Researcher: The target is the SIN1-type PH domain of Schizosaccharomyces pombe Sin1, a subunit of target of rapamycin complex 2.

Target sequence: TYQEFLVWKRQPVSFMGRHERLLAIDGEYVHIMPSESKNIFETPKTSSIHAGSIILCKQSKKSPCNFKMIVSKNRETKRYDFEVLSALEAAIIVSRIRALMN

Starting minibinder: QTLEARQREIARAVRDIVAEGRDRVIAAGGNRELAAAFVNEARERLGITSEEVPFVYFLVRSLFRRVLAEEERERGRGRRRR

Backbone model:
Amino acid sequence: TYQEFLVWKRQPVSFMGRHERLLAIDGEYVHIMPSESKNIFETPKTSSIHAGSIILCKQSKKSPCNFKMIVSKNRETKRYDFEVLSALEAAIIVSRIRALMN
Amino acid sequence: QTLEARQREIARAVRDIVAEGRDRVIAAGGNRELAAAFVNEARERLGITSEEVPFVYFLVRSLFRRVLAEEERERGRGRRRR
Repeated sequence: TYQEFLVWKRQPVSFMGRHERLLAIDGEYVHIMPSESKNIFETPKTSSIHAGSIILCKQSKKSPCNFKMIVSKNRETKRYDFEVLSALEAAIIVSRIRALMN
Repeated sequence: QTLEARQREIARAVRDIVAEGRDRVIAAGGNRELAAAFVNEARERLGITSEEVPFVYFLVRSLFRRVLAEEERERGRGRRRR
């Protein structure tokens, strides 16, 4: 079942701020999609991540509204750092993603 | 079947789904919850794969914008008749 969450993707350098995204979970995929859809839908930039390539997904103990996801594909790794509206929502997302990883 | 043929088939069916739900789109203002509901309906009707989901999602959002723009134009005409 398709389910989406509003998240903010943190940048590697903190002064660059954060970017609003939609994190969608569907089947064995996690989709990271643009949140804005007003004027231009022609080439929406999405990342579709198969759960088999996710090697870590963890909620931050220090900042419980934050979680991270580490993806390994083609011998490369990529780290995503997300912030959400509540600690509960972060726990739900992490739980759903961890369930797909197994 | 080619990717282009599959996408055209999906687009036609999604247009039908949105047309059937036009009043719901107007009432909800095209919100994300309704968009997710239409994606789930497309999954059930067409057997949309997870890899096809982003295409379907943004198509639904695009069609919602079209419906709302058409409704706004009609309301402008309606005000002149009062």

Modeller: Every structure and change in binding discussed here is predicted, not measured.

Researcher: The first round puts phenylalanine in place of Asn40, on the binder's second helix. What happens?

Modeller: Asn40 has no assignable partners, because the starting design cannot be placed reliably on the target. The substitution is predicted to weaken binding. Placement stays uncertain, so contacts cannot explain the loss. The starting design remains our reference, the best so far.

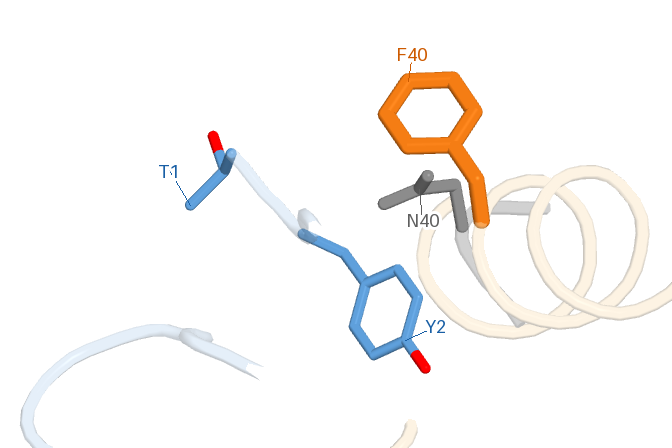
Phenylalanine (orange) in place of binder Asn40 (gray), with target Thr1 and Tyr2 (blue). Only one of the repeated predictions is pictured each time, with dashes for its possible hydrogen bonds; the text counts only contacts that most of the models share.

Researcher: What about tryptophan in place of Phe58, on the third helix?

Modeller: Phe58's partners are equally uncertain. Predicted binding is about the same, still without a dependable arrangement, and the reference stands.

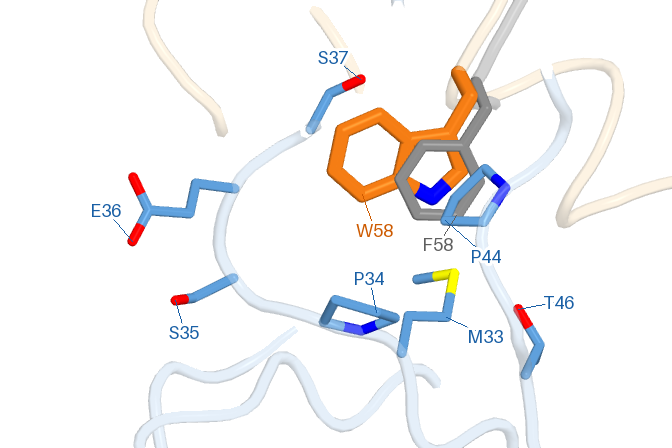
Tryptophan in place of binder Phe58, with target Met33, Pro34, Ser37 and Pro44.

Researcher: Next come arginine in place of Gln7 and serine in place of Ala28 on the first helix, valine in place of Ala36 on the second, and alanine in place of Val53 on the third.

Modeller: The old residues have no trustworthy contacts. Together, the substitutions bring a large predicted gain, and all enter the reference. Binder Val36 rests against target Tyr2 and Glu4, and Ala53 also meets that tyrosine. Arg7 grazes target Thr43, while Ser28 has no lasting partner. More bulk at 36 and less at 53 may fit the tyrosine ring better, but no substitution can be credited alone.

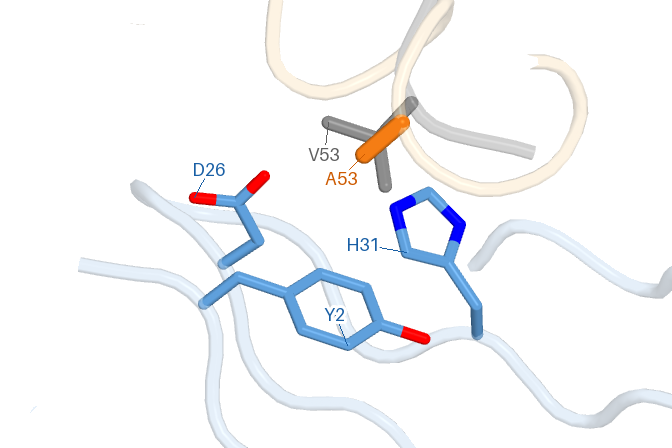
Alanine in place of binder Val53, with target Tyr2, Asp26 and His31.

Researcher: And alanine in place of Phe58?

Modeller: That ring now lies against target Met33, Pro34, Ser37 and Pro44. The modelled interaction gets much weaker, so phenylalanine stays. Alanine reaches only Pro44. Among other shifts, binder Glu51 loses its hydrogen bond to target Tyr29, and Asn40 its packing against target Tyr2. Removing the ring from this largely nonpolar patch probably unsettles this reference's wider interface.

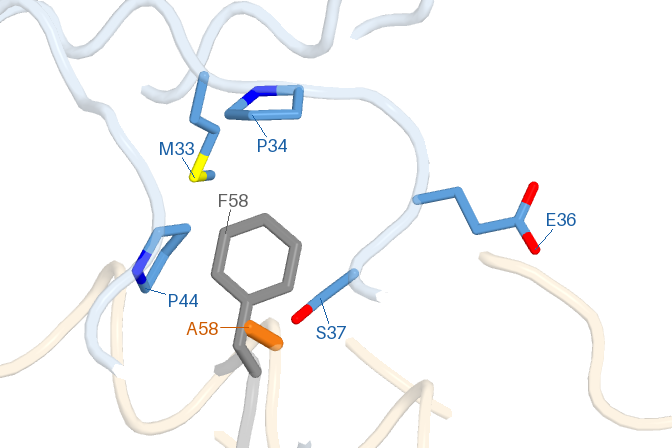
Alanine in place of binder Phe58, with target Met33, Pro34, Ser37 and Pro44.

Researcher: Suppose alanine in place of Phe58 comes with alanine in place of Ser28, alanine in place of Val36 and arginine in place of Tyr57.

Modeller: Tyr57, on the third helix, touches target Tyr2, Glu4, Leu22 and Met33, and hydrogen-bonds to Glu4; the others sit as described. This design is expected to be a weaker binder and is set aside. Arg57 forms a salt bridge with target Glu4, but Ala36 keeps only target Tyr2, and Ala28 and Ala58 touch nothing consistently. Lost packing may outweigh the new charge pair.

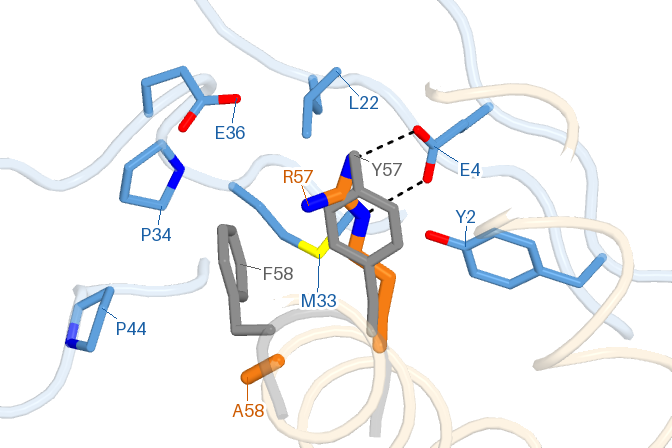
Arginine in place of binder Tyr57 and alanine in place of Phe58, with target Tyr2, Glu4, Leu22 and Met33.

Researcher: What does alanine in place of Tyr57 do alone?

Modeller: It removes that same ring and its hydrogen bond to target Glu4. The design is more likely to bind, by the model, and becomes the reference. Ala57 only brushes target Tyr2, while binder Arg61 takes over from Arg32 in pairing with Glu4. Phe58 trades target Met33 for Thr43. The tyrosine, despite its contacts, may have obstructed a better arrangement.

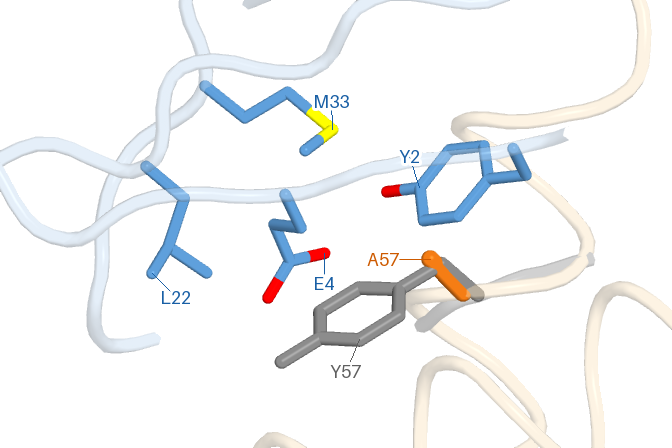
Alanine in place of binder Tyr57, with target Tyr2, Glu4, Leu22 and Met33.

Researcher: How about leucine in place of Phe58?

Modeller: Here Phe58 leans on target Thr43 and Pro44. The prediction hardly moves, and the reference is kept. Leucine meets target Pro34, while binder Ala57 reaches target Met33 and Arg65 pairs with target Glu36. These adjustments may compensate for the missing ring.

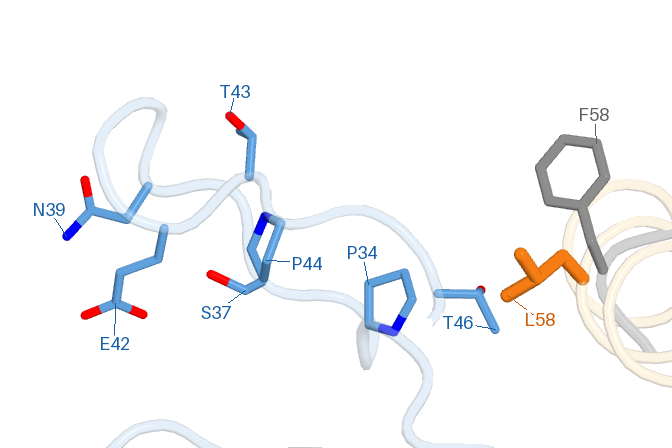
Leucine in place of binder Phe58, with target Pro34, Thr43 and Pro44.

Researcher: And isoleucine in place of Arg61, on the third helix?

Modeller: Arg61 makes the salt bridge to Glu4, on a target strand. The predicted loss is large, so arginine stays. Isoleucine finds no stable partner, and although binder Arg32 resumes pairing with Glu4, that appears insufficient. Position 61 probably needs reach and positive charge.

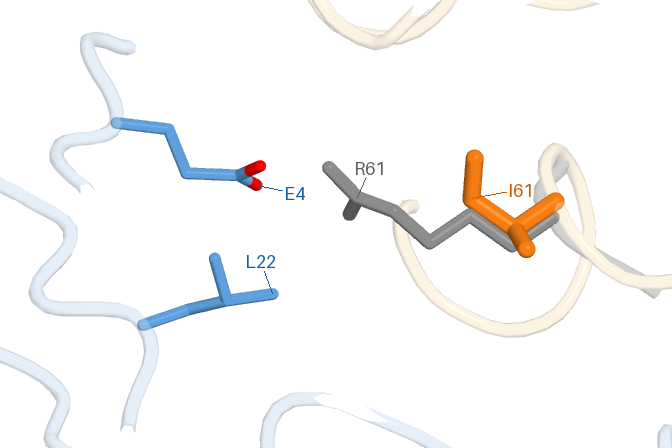
Isoleucine in place of binder Arg61, with target Glu4 and Leu22.

Researcher: What follows from glutamine in place of Asn40?

Modeller: Asn40 sits against target Tyr2 and hydrogen-bonds to its backbone. The substitution is predicted to weaken binding greatly and is dropped. Glutamine keeps both interactions and adds target Thr1, so local contacts do not explain this. Binder Phe58 changes partners, suggesting that the longer side chain might displace the binder.

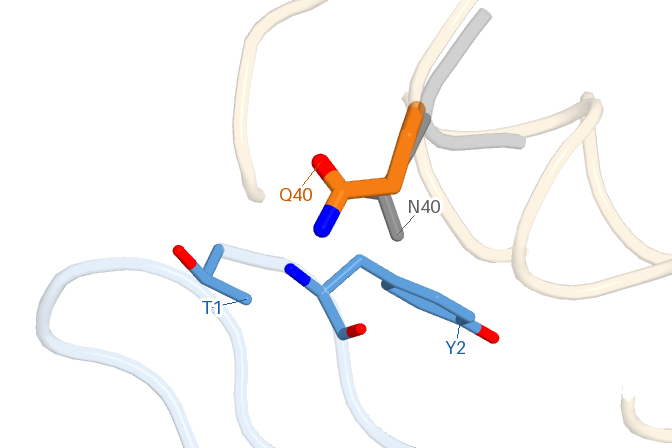
Glutamine in place of binder Asn40, with target Thr1 and Tyr2.

Researcher: This round combines alanine in place of Arg12, serine in place of Phe58, isoleucine in place of Val60 and arginine in place of Glu74.

Modeller: Arg12 is on the first helix, the rest on the third. Only Phe58 steadily touches the target, at Thr43 and Pro44. Modelled binding is essentially unchanged, and none is carried forward. Ser58 keeps Pro44 and hydrogen-bonds to target Ser37; the other new residues stay unengaged. Binder Phe55 also meets target Phe41. Such additions may offset the lost bulk, though individual effects cannot be separated.

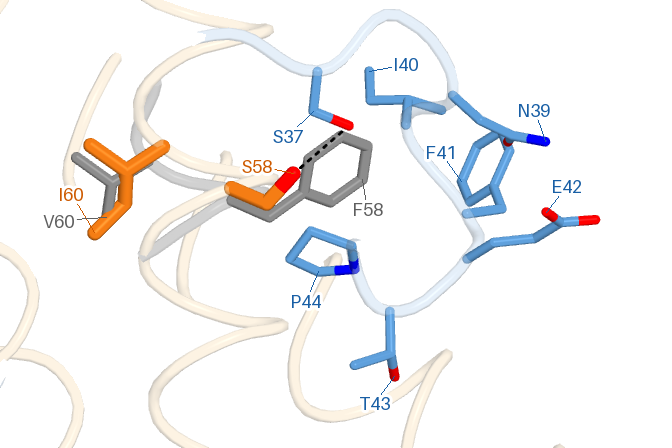
Serine in place of binder Phe58 and isoleucine in place of Val60, with target Ser37, Phe41, Thr43 and Pro44.

Researcher: What about just threonine in place of Phe58?

Modeller: Again the ring starts against target Thr43 and Pro44. The design is about as likely to bind, by the model, leaving the reference unchanged. Threonine skims target Glu36. Binder Arg65 forms a salt bridge with that glutamate but also approaches the like-charged target Lys38. These target loops seem to accommodate several comparable arrangements.

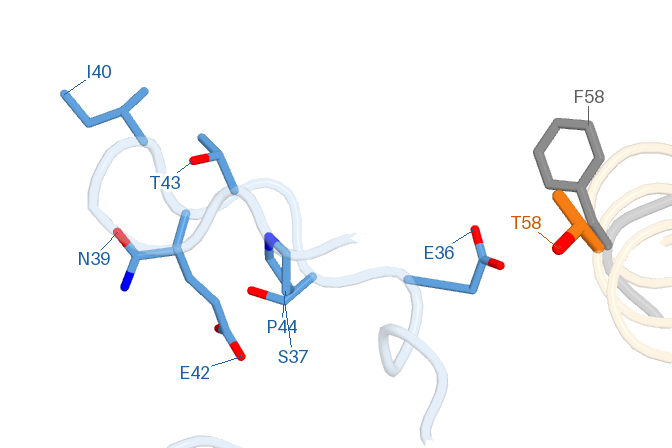
Threonine in place of binder Phe58, with target Glu36, Thr43 and Pro44.

Researcher: And glycine in place of Arg8, on the first helix?

Modeller: Arg8 has no persistent contact with the target. There is no appreciable predicted change, and the reference holds. Glycine makes no steady contact either. It can destabilize helices, but no such cost is evident here.

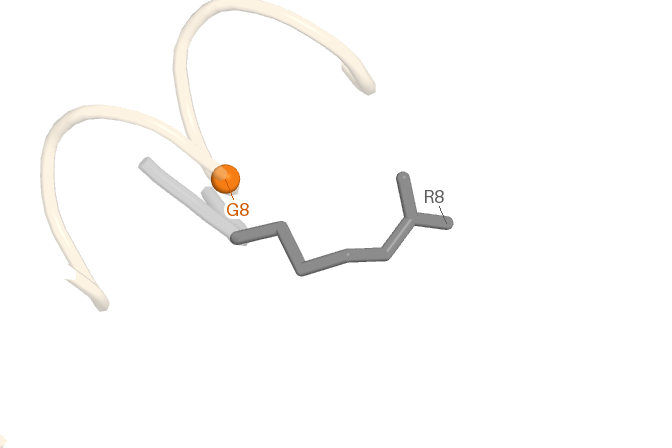
Glycine in place of binder Arg8, with no target residue near enough to show.

Researcher: What happens with lysine in place of Arg43, on the second helix?

Modeller: Arg43 forms a salt bridge with target Asp26. The modelled interaction gets slightly stronger, and lysine joins the reference. It preserves the bridge and also nestles against the aspartate, perhaps because its smaller charged tip fits a little better.

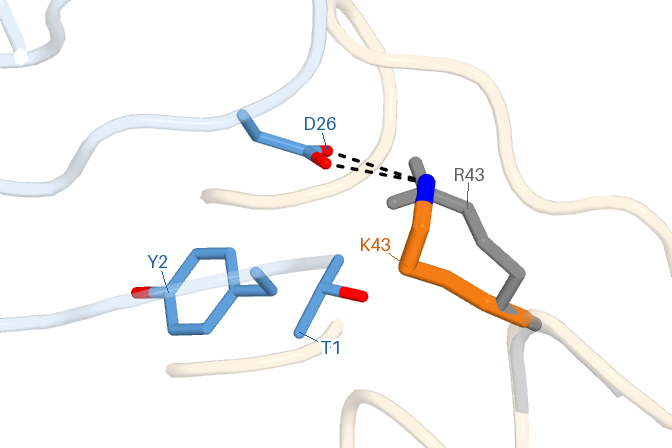
Lysine in place of binder Arg43, with target Thr1, Tyr2 and Asp26.

Researcher: Now take arginine in place of Lys43, with alanine in place of each of Ile26, Val36 and Phe58.

Modeller: Ile26, on the first helix, has no regular target partner. Val36 touches target Tyr2 and Glu4, Lys43 pairs with Asp26, and Phe58 now meets Met33, Ser37 and Glu42. The result is a predicted loss, so the reference stays. Arg43 retains the salt bridge, Ala36 touches only target Tyr2, Ala58 only target Pro44, and Ala26 remains unengaged. Reduced packing plausibly outweighs new contacts from the first helix, but no single substitution can be blamed.

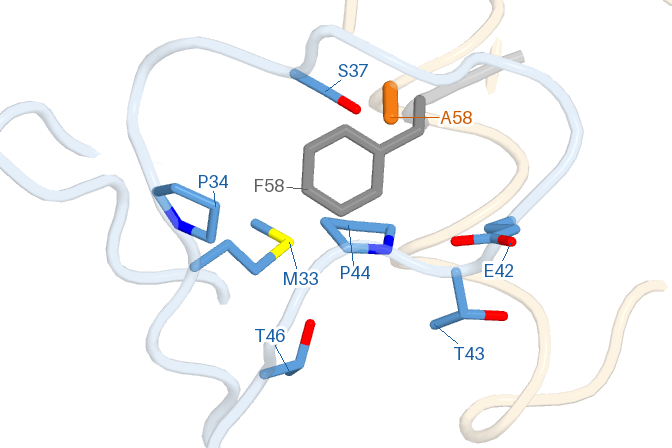
Alanine in place of binder Phe58, with target Met33, Ser37, Glu42 and Pro44.

Researcher: Which design is best overall?

Modeller: The reference carrying Arg7, Ser28, Val36, Lys43, Ala53 and Ala57, which is expected to be a much stronger binder than the start and has a confidently modelled interface.

Its sequence: QTLEARRREIARAVRDIVAEGRDRVIASGGNRELAVAFVNEAKERLGITSEEAPFVAFLVRSLFRRVLAEEERERGRGRRRR

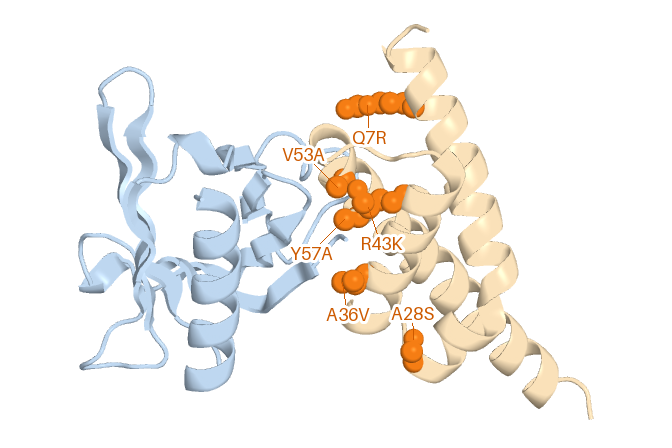
The whole final complex, with the target pale blue, the binder pale orange and side chains differing from the start as orange spheres.

Researcher: What does this target want from a binder?

Modeller: The predictions favor compact nonpolar residues around target Tyr2, supplied by binder Val36, Val39 and Ala53, with Asn40 hydrogen-bonding to the tyrosine's backbone. They also favor positive charges facing the target's acidic strand residues: Arg61 for Glu4 and, narrowly over arginine, Lys43 for Asp26.

Binder Ser50 hydrogen-bonds to target Asp26 and His31, Glu51 does so to target Tyr29, and Pro54 covers target His31, Met33 and Thr46, though no round tests these positions.

At binder position 57, alanine is favored over tyrosine. With that alanine present, position 58 accepts phenylalanine, leucine or threonine, and serine at least alongside other substitutions. The predictions argue against alanine at 58, which appears only in designs modelled as weaker, against isoleucine at 61, and against lengthening Asn40, even to glutamine.